# Editing a minibinder against an alphaproteobacterial beta-lactamase

The target is a beta-lactamase from Alphaproteobacteria.

Target sequence: MAYRRLTITAVWVLACVGPGQPGWAYAASADIQEADEAEADPSDPAPITLEDMQQGCDDGVAIDCLTLGHMYRDGNGVAQDAASAIAMYRTACDISKSDDEFGSYACHFAAAAYESGEGLPQDLTRALQLYEKSCKAGNDDSCSQARVVRLAISKS

Starting binder: QKPLSRAELELMLAILKYIERRARKSPEARELYEEAKKAYSEAEERKSDFDPEEAAAQRARFLQIFYKFRRLR

This is the structural model for those sequences.
Amino acid sequence: MAYRRLTITAVWVLACVGPGQPGWAYAASADIQEADEAEADPSDPAPITLEDMQQGCDDGVAIDCLTLGHMYRDGNGVAQDAASAIAMYRTACDISKSDDEFGSYACHFAAAAYESGEGLPQDLTRALQLYEKSCKAGNDDSCSQARVVRLAISKS
Amino acid sequence: QKPLSRAELELMLAILKYIERRARKSPEARELYEEAKKAYSEAEERKSDFDPEEAAAQRARFLQIFYKFRRLR
């Protein structure tokens, strides 16, 4: 398990404790070092790479576009880039089919970005369209959120 | 970096069910299913208790399990 490998860093948990920090913050600091990921250990299975997800996304695999979007949003394996994340969510939403159970989530994440204005100007009309598409594809949370956004538009 | 949202937990559950339906193929597939189940249980139990970095790590961990599962022969 991943925790077993991280116990090596736990040997130094108390030594890394700074004033006023809770213990989990030092575990997060060990994760922040990311030296293991940045300097890839060849003995570990290779992490998900930008190239792997881009290839799957180009091949029309919606979940790979969605994964690439999360990588950009979180700055995981790439520099954080909200605009690129949203572009990937939109692509995943666009290429997904009605029977693709993962594509509705991509439409949802794209809608949420337009609703909040994170990484692009807020656009409630565009958010509503995407929430409705996600709802139609079976995402009940998007159905609820579409109703909220529709009401917000009507009151603006 | 946001905590794990409801939509993210539902996506994880959808992936877990996808793996479950297919995990009977091999010991490797069953092992990845057990990893995914444990990861989902932890995420569901802690929900918004994760700080942003922990939430990002949980997303990455779960998607990596799914990626490995899809690459099995």
């Amino acid at each position: 398990m991943a925790y077993r490998r991280l116990t090596i860093t736990a040997v130094w948990v108390l030594a890394c404790v700074g004033p006023g920090q809770p213990g989990w913050a030092y575990a997060a600091s060990a994760d922040i070092q990311e030296a293991d990921e940045a300097e890839a250990d060849p003995s570990d299975p290779a992490p998900i790479t930008l190239e792997d997800m881009q290839q799957g996304c180009d091949d029309g695999v919606a979940i790979d576009c969605l994964t690439l979007g999360h990588m950009y949003r979180d700055g995981n394996g790439v520099a954080q880039d909200a605009a690129s994340a949203i572009a990937m969510y939109r692509t995943a939403c666009d290429i997904s089919k009605s029977d693709d159970e993962f594509g509705s989530y991509a439409c949802h994440f794209a809608a949420a970005a337009y609703e909040s204005g994170e990484g692009l100007p807020q656009d409630l009309t565009r958010a509503l369209q995407l929430y409705e598409k996600s709802c139609k594809a079976g995402n009940d949370d998007s159905c609820s959120q579409a109703r909220v956004v529709r009401l917000a538009i009507s009151k603006s | 970096q946001k905590p794990l949202s409801r939509a993210e937990l539902e996506l994880m559950l959808a992936i877990l069910k996808y793996i479950e339906r297919r995990a009977r193929k091999s010991p490797e597939a069953r092992e990845l299913y057990e990893e995914a189940k444990k990861a989902y249980s932890e995420a569901e139990e802690r929900k918004s208790d994760f700080d942003p970095e922990e939430a990002a790590a949980q997303r990455a961990r779960f998607l990596q399990i799914f990626y490995k599962f899809r690459r099995l022969r």

All structures and effects here come from a prediction model, not from measurement, and real binding may differ.

## Candidate 1

In the p.Lys2Arg + p.Glu53Tyr + p.Glu54Met variant, the binder's predicted hold on the target is essentially unchanged. Binder loop residue 2 previously had no steady contact. As arginine it forms a salt bridge with target Glu118 but also approaches the positive target Arg73, and these effects may cancel. Binder positions 53 and 54, in helix 3, stay off the interface. The starting binder remains the parent sequence.

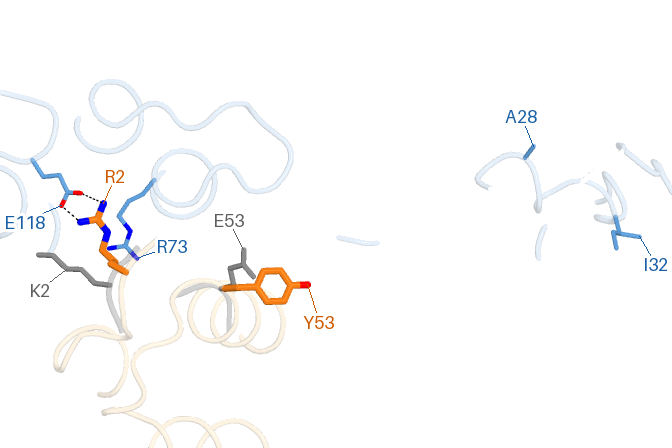
p.Lys2Arg and p.Glu53Tyr with target Ala28, Ile32, Arg73 and Glu118, showing old side chains in gray, new ones in orange and target residues in blue. The close-ups each come from a single predicted structure, whose polar contacts are dashed; the text goes by what most predictions agree on, which may be fewer bonds.

## Candidate 2

Were the binder to take on p.Tyr18Phe + p.Phe50Leu + p.Pro52Gln, the predicted result would be better binding. Binder residue 18, in helix 1, rests against target Phe102 with or without its hydroxyl, while residues 50 and 52 make no steady contact in either form. A less polar ring may suit that aromatic neighbor, but the contacts don't single out a cause. All three edits enter the parent sequence.

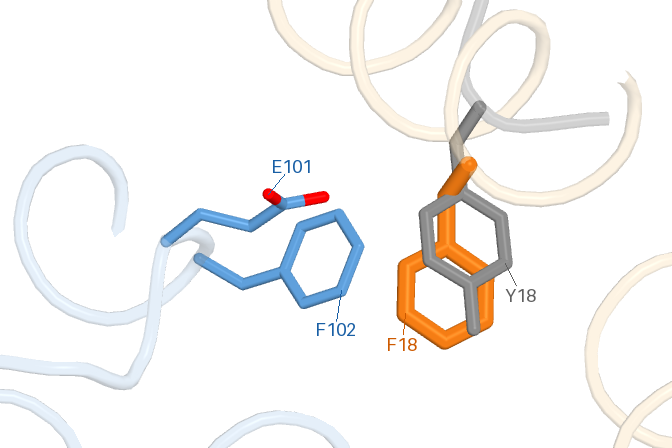
p.Tyr18Phe with target Glu101 and Phe102.

## Candidate 3

For the p.Ile15Leu variant, predicted binding deteriorates. In binder helix 1, leucine keeps isoleucine's contact with target Phe102 and adds target Ile63. However, binder Phe66 loses target Phe102, and binder Arg59 loses target His70. Moving the side chain's branch point may disturb the surrounding packing, so isoleucine stays.

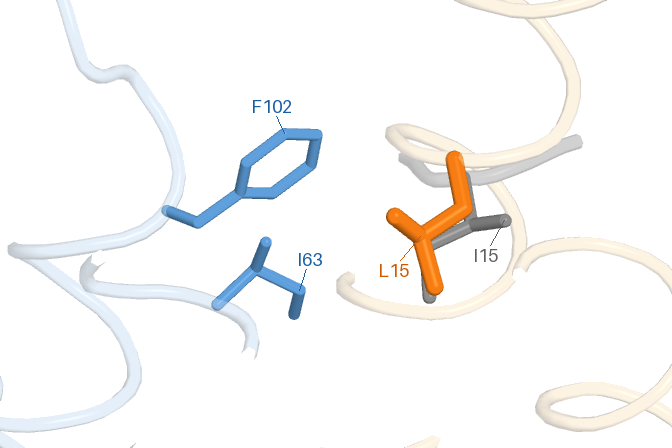
p.Ile15Leu with target Ile63 and Phe102.

## Candidate 4

Together, p.Arg6Glu + p.Ala7Pro + p.Gln64His have a roughly neutral influence on modelled binding. In binder helix 1, Glu6 gives up the salt bridge to target Asp141, and Pro7 keeps target His108 but loses Phe109. Binder His64 lies against target Ile48, as glutamine did. The lost contacts seem dispensable here, and the parent sequence stands.

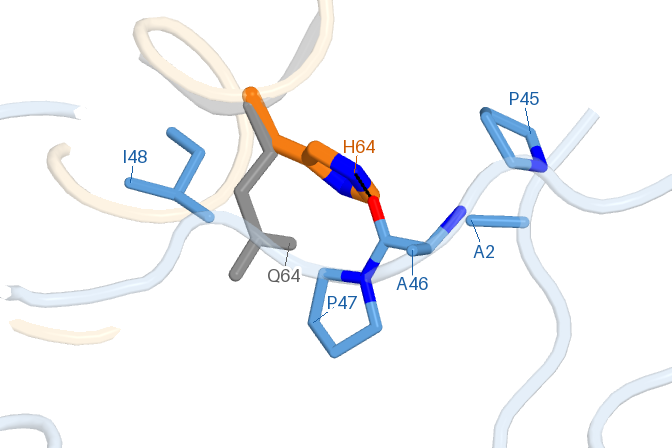
p.Gln64His with target Pro45, Ala46, Pro47 and Ile48.

## Candidate 5

In the p.Ala60Gln + p.Arg61Leu + p.Tyr67Lys variant, the binder's predicted hold is much weaker. Binder Tyr67, in helix 3, lay against target Ile48 and Met53 and hydrogen-bonded to Asp52. Lysine pairs with target Asp52 and bonds to the Ala46 backbone, but abandons that hydrophobic packing, possibly a poor trade. Binder Gln60 only grazes the target and Leu61 has no steady contact, though either could contribute. The edits are dropped.

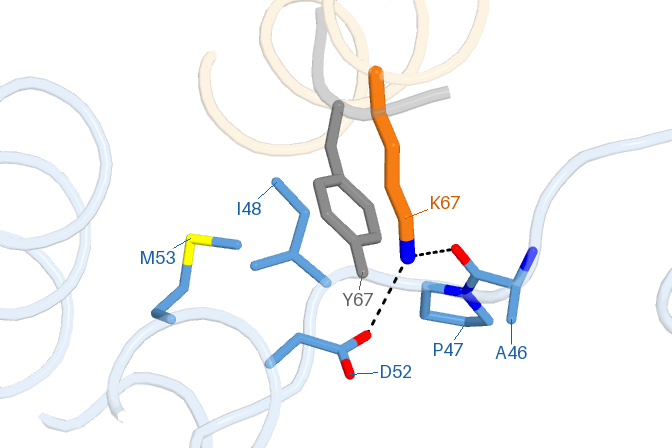
p.Tyr67Lys with target Ala46, Ile48, Asp52 and Met53.

## Candidate 6

Were the binder to take on p.Glu54Asp + p.Arg59Leu + p.Tyr67Phe, we would expect little change in binding. Binder Leu59 still touches target His70, shedding both the salt bridge to target Asp74 and the repulsion from Arg73, perhaps an even exchange. Binder Phe67 cannot hydrogen-bond to target Asp52 but still covers Met53. Binder residue 54 stays off the interface. Nothing is carried forward.

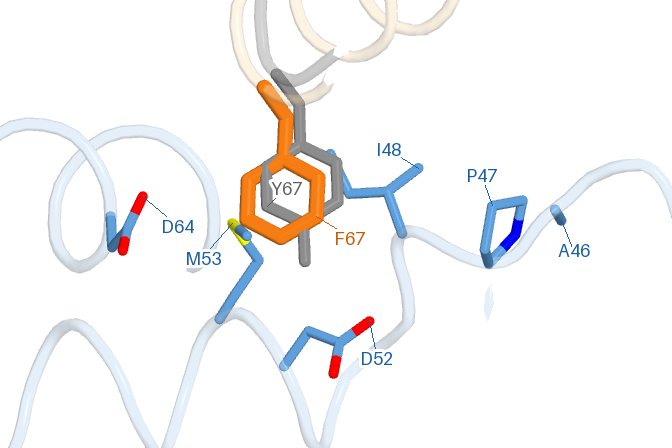
p.Tyr67Phe with target Ile48, Asp52 and Met53.

## Candidate 7

For the p.Ile15Asn variant, predicted binding deteriorates sharply, and the model finds no reliable placement for the binder. Binder Ile15 had rested on target Phe102, and a polar amide is probably a poor partner for that nonpolar ring. With the leucine result, this suggests that both hydrophobicity and shape matter here. Isoleucine stays.

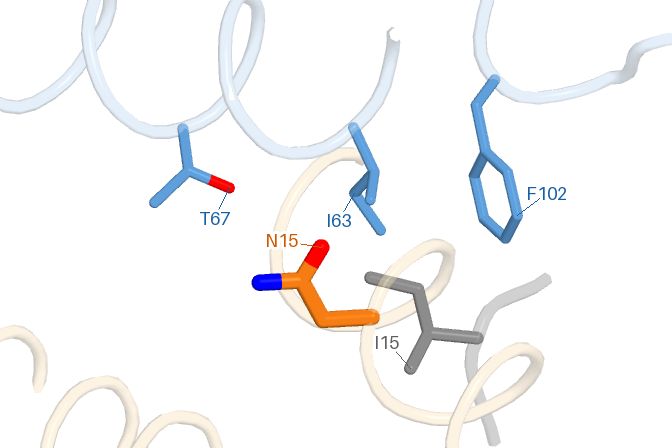
p.Ile15Asn with target Ile63, Thr67 and Phe102.

## Candidate 8

The edits p.Arg6Met + p.Glu53Leu + p.Phe66His strongly disfavor predicted binding. In binder helix 3, Phe66 touched target Ile63 and Phe102, whereas the smaller, more polar histidine keeps only Ile63. Binder Met6 loses the salt bridge to target Asp141, and Leu53 makes no steady contact. Since candidate 4 tolerates losing that bridge, histidine is the likelier cause, though it isn't isolated. The parent sequence stands.

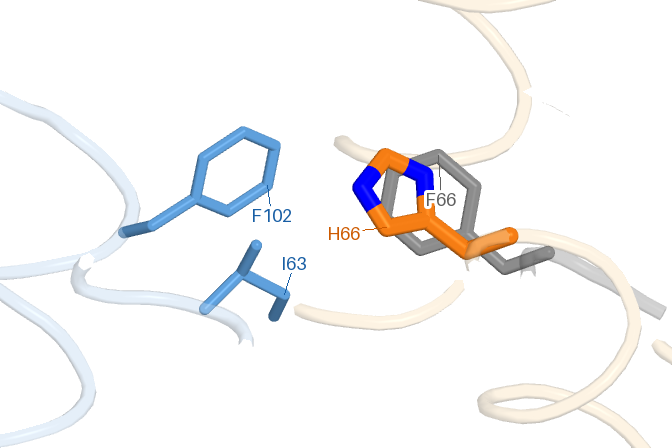
p.Phe66His with target Ile63 and Phe102.

## Candidate 9

In the p.Glu8Gln + p.Glu35Gln + p.Ala56Lys variant, the modelled hold on the target is far weaker. Binder Glu8, in helix 1, formed a salt bridge with target Arg73 and lay against Phe109. Neutral glutamine merely brushes target Arg73 and Asp74. Binder Lys56 touches target Asp74 as alanine did, and Gln35 in helix 2 stays clear. The binder shifts, and its Arg59 and Leu63 leave target His70. Losing the charge pair may be responsible. None of these edits is kept.

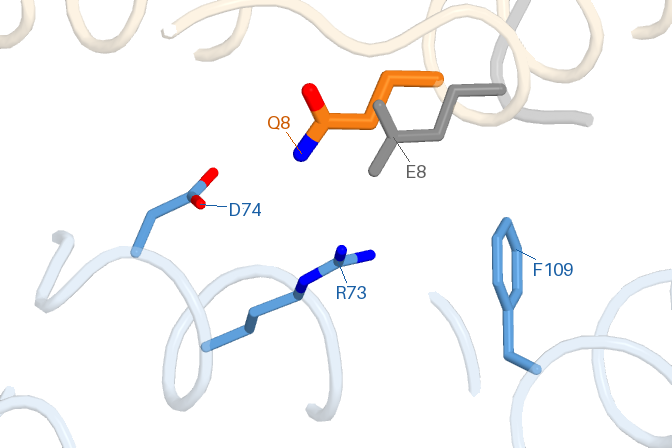
p.Glu8Gln with target Arg73, Asp74 and Phe109.

## Candidate 10

Were the binder to take on p.Glu10Gly + p.Phe66Tyr + p.Tyr67Arg, predicted binding would improve. The binder settles into a shifted position. Its Tyr66 trades target Phe102 for Met53 and Thr67, keeps Ile63, and hydrogen-bonds to Asp64. Binder Arg67 loses tyrosine's bond to target Asp52, but lies along Pro47, Ile48, Met53 and Met71 and bonds to the Ile48 backbone. Binder Gly10 loses side-chain packing on target Tyr105 while retaining its backbone hydrogen bond.

Tyrosine and arginine both combine a broad packing surface with polar groups, which plausibly suits this mixed patch. Credit can't be divided, and all three edits join the parent sequence.

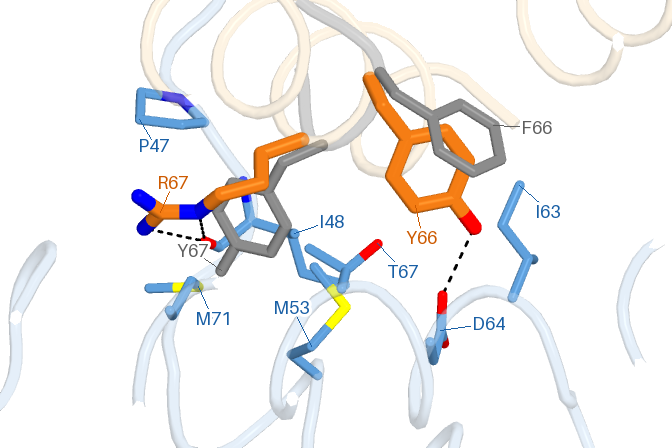
p.Tyr67Arg and p.Phe66Tyr with target Pro47, Ile48, Met53, Ile63, Asp64, Thr67 and Met71, the old binder overlaid on the new pose.

## Candidate 11

For the p.Ala7Pro + p.Glu8Met + p.Ala55Val variant, predicted binding falls steeply, with no trustworthy docking arrangement. Methionine cannot reproduce binder Glu8's salt bridge to target Arg73 or its hydrogen bond to His70. Binder Ala7 had touched target His108 and Phe109, and Ala55 had no steady partner. Proline at 7 is tolerated in candidate 4, on an earlier parent sequence, so suspicion leans toward position 8. The edits are discarded.

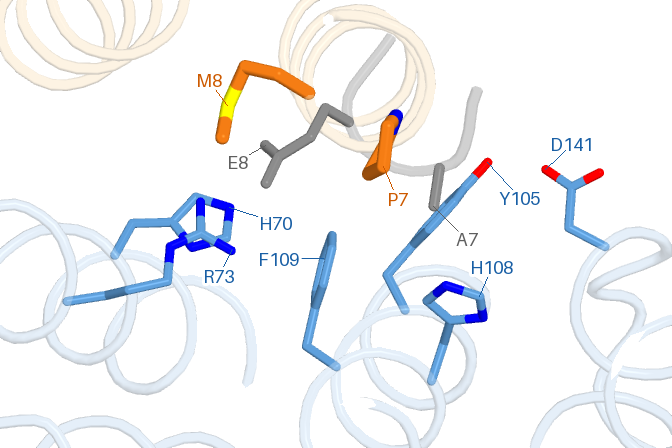
p.Ala7Pro and p.Glu8Met overlaid on the parent sequence's pose, with target His70, Arg73, His108 and Phe109.

## Candidate 12

Within binder helix 1, p.Ala14Leu has a roughly neutral influence on predicted binding. Leucine keeps alanine's contacts with target Glu101 and Phe102 and also reaches Tyr105, but binder Gly10 loses its backbone hydrogen bond to that tyrosine. The gain and loss may balance. Alanine stays.

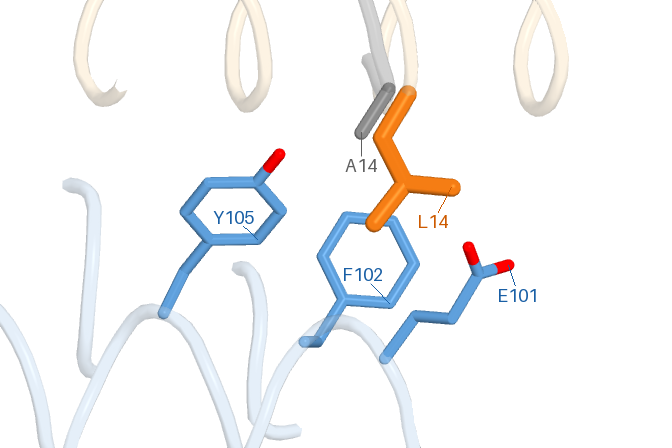
p.Ala14Leu with target Glu101, Phe102 and Tyr105.

## Candidate 13

In the p.Ala14Phe + p.Glu31Tyr + p.Leu72Lys variant, the predicted hold is much weaker, and the binder can't be placed reliably. Binder position 14 accommodates leucine, but a rigid ring may be too much beside target Glu101 and Phe102. Lysine also replaces binder Leu72, a nonpolar partner for target Pro45, while binder Glu31 had only skimmed target Ser43. The cause is unresolved, and the parent sequence stands.

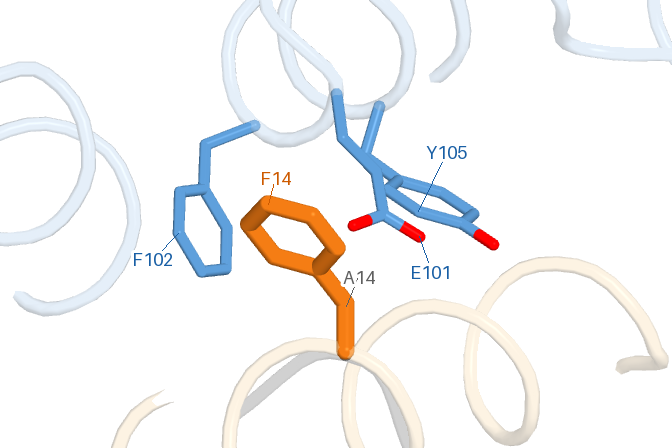
p.Ala14Phe overlaid on the parent sequence's pose, with target Glu101, Phe102 and Tyr105.

## Candidate 14

Were the binder to take on p.Leu11Ala, the expected result would be improved binding. In binder helix 1, Leu11 touched target Leu66, His70, Phe102 and Tyr105, whereas alanine touches Tyr105 and Phe109. Binder Phe18 now reaches target Ile63, binder Leu63 trades target Thr67 for Asn76, and binder Arg67 leaves target Met53. The smaller side chain may let the helix seat more comfortably. This edit enters the parent sequence.

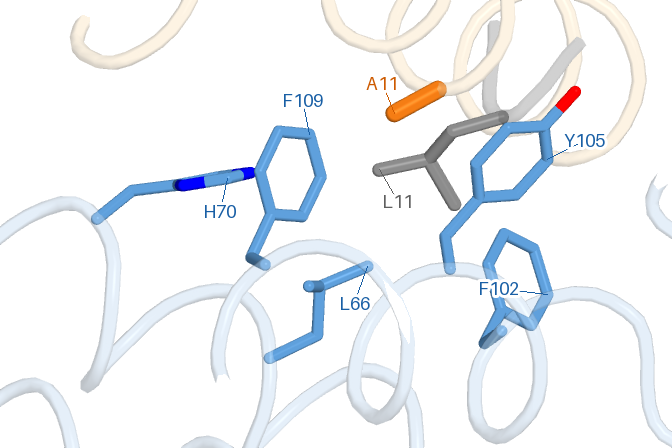
p.Leu11Ala with target Leu66, His70, Phe102, Tyr105 and Phe109.

## Candidate 15

For the p.Glu8Met + p.Ala60Gln + p.Gln64His variant, predicted binding deteriorates badly, leaving no dependable model of the complex. The binder's acidic partner for target Arg73 is gone again. Binder Ala60 had been at the fringe of target Asn76, and Gln64 against target Pro47. Glutamine at 60 also appears in candidate 5, so position 8 isn't the only suspect. Nothing is kept.

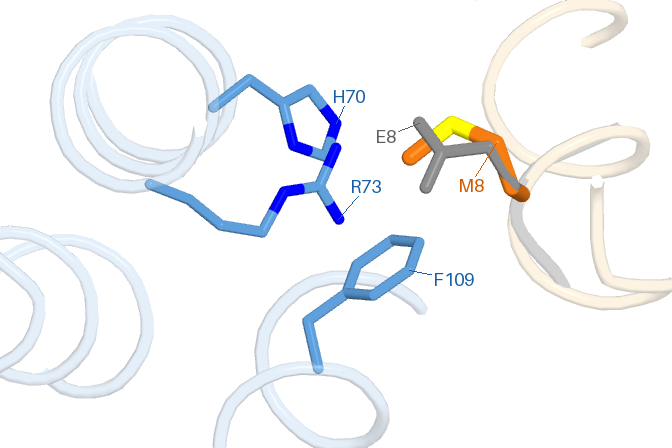
p.Glu8Met overlaid on the parent sequence's pose, with target His70, Arg73 and Phe109.

## Candidate 16

Together, p.Glu8Met + p.Ala11Leu + p.Gln64His strongly disfavor modelled binding. The binder docks differently. Its Met8 rests on target His70 instead of pairing with Arg73, and its Leu11 meets target Ile63, Leu66, Thr67, His70 and Phe102. Binder His64 leaves target Pro47 for Ala46 and Ile48, bonding to the Ala46 backbone. These contacts apparently don't compensate for losing the salt bridge and reversing a helpful edit. The parent sequence stands.

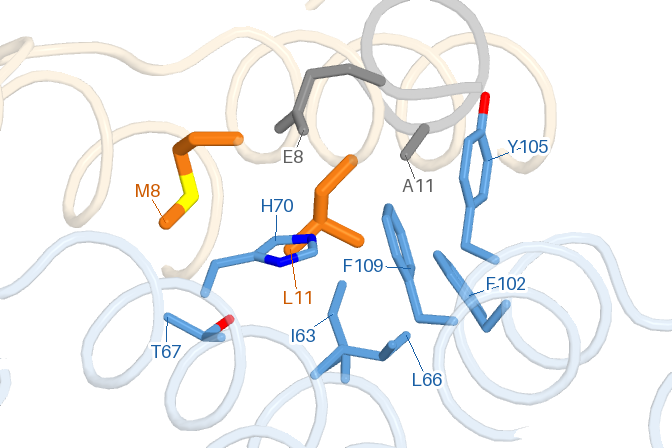
p.Ala11Leu and p.Glu8Met with target Ile63, Leu66, Thr67, His70 and Phe102.

## Candidate 17

In the p.Ala60Glu + p.Leu63Tyr + p.Gln64Leu variant, the predicted hold is about the same. In binder helix 3, Tyr63 hydrogen-bonds to target His70 and exchanges Met71 and Asn76 for Leu66 and Thr67. Binder Glu60 packs against target Asn76, and Leu64 keeps target Pro47. This stretch seems to accept alternative packing without benefiting, so the edits aren't adopted.

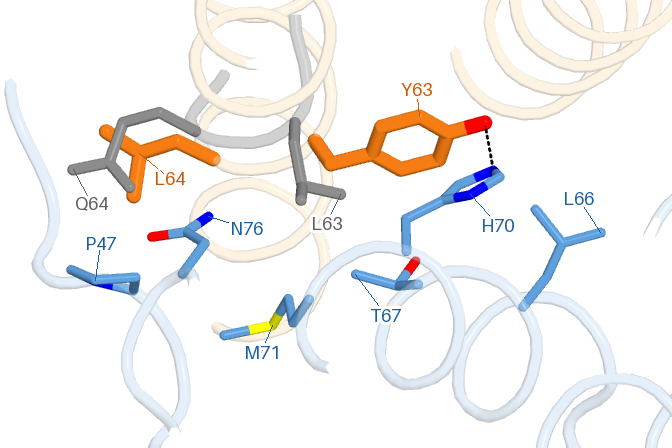
p.Leu63Tyr and p.Gln64Leu with target Pro47, Leu66, Thr67, His70, Met71 and Asn76.

## Candidate 18

Were the binder to take on p.Glu8Val + p.Arg67Phe + p.Lys68Gln, the predicted result would be a large loss of binding, with no credible placement. The edits remove binder Glu8's salt bridge to target Arg73, binder Lys68's bridge to target Asp44, and binder Arg67's side-chain hydrogen bonding around target Ile48 and Asn76. Any of these losses could matter. All three edits are dropped.

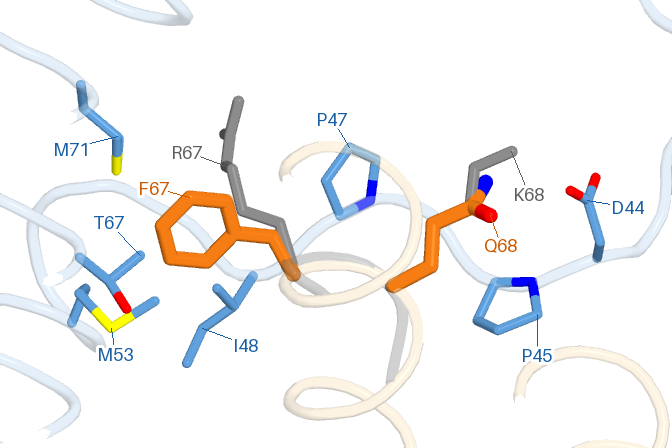
p.Arg67Phe and p.Lys68Gln overlaid on the parent sequence's pose, with target Asp44, Pro47, Ile48 and Met71.

## Candidate 19

For the p.Phe18Leu + p.Gln64Met + p.Arg67Val variant, binding probably persists about unchanged in the model. Binder Leu18 keeps target Phe102 but loses Ile63, and Met64 leaves target Pro47. Binder Val67 replaces arginine's whole network with a contact to target Thr49. The binder shifts, and its Arg70 bonds to the target Asp52 backbone. The contacts don't readily explain why so much loss is tolerated. The parent sequence is retained.

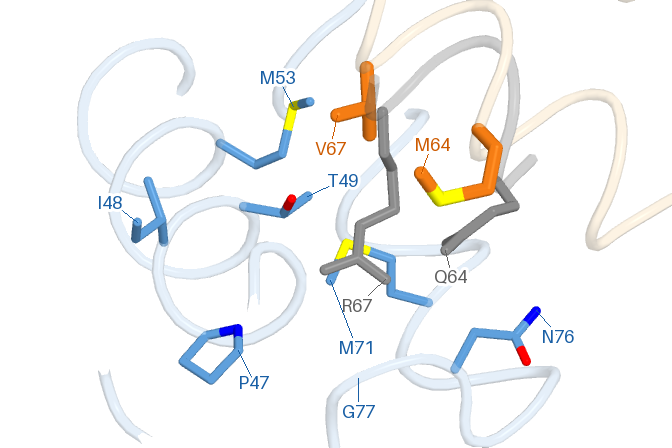
p.Arg67Val and p.Gln64Met with target Pro47, Ile48, Thr49, Met71 and Asn76.

## What the predictions favor

The best design is candidate 14, which carries p.Glu10Gly + p.Leu11Ala + p.Tyr18Phe + p.Phe50Leu + p.Pro52Gln + p.Phe66Tyr + p.Tyr67Arg. Its interface is modelled with confidence, and its predicted binding is far better than the starting binder's.

Final sequence: QKPLSRAELGAMLAILKFIERRARKSPEARELYEEAKKAYSEAEERKSDLDQEEAAAQRARFLQIYRKFRRLR

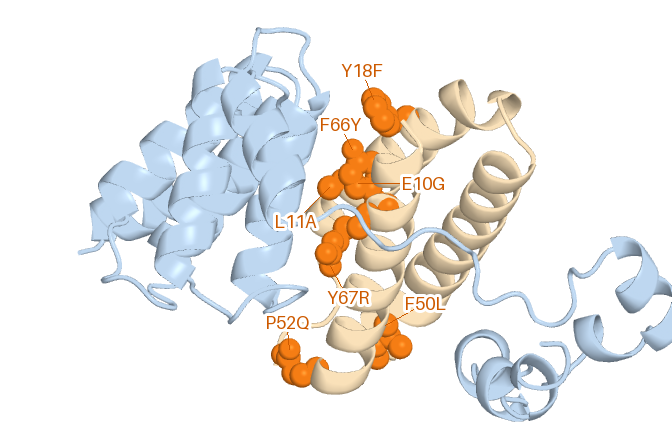
The whole final complex, with the target in pale blue, the binder in pale orange and side chains that differ from the start as orange spheres.

On binder helix 1, the predictions favor isoleucine at 15, facing target Ile63 and Phe102, and a small alanine at 11, facing target Tyr105 and Phe109. Single edits support both choices. They also favor glutamate at binder position 8, opposite target Arg73: every candidate replacing it fares much worse, although always alongside other edits. Binder position 18 suits a hydrophobic side chain against target Phe102, and position 14 accepts alanine or leucine.

On binder helix 3, the favored combination has Tyr66 against target Met53, Ile63 and Thr67, with Arg67 along the target loop at Pro47 and Ile48, though that arginine is not indispensable. Binder Lys68 and Arg70 pair with target Asp44 and Asp64, but their individual worth is untested. Binder positions 6, 59, 63 and 64 appear more forgiving.

The predictions argue against leucine or asparagine at binder position 15, restoring leucine at 11 and removing the charge at 8. Phenylalanine at 14, glutamine at 60, histidine at 66 and lysine at 67 are also suspect, on evidence from combined edits only. For this target, a well-fitting side chain appears to matter more than one that simply touches more residues.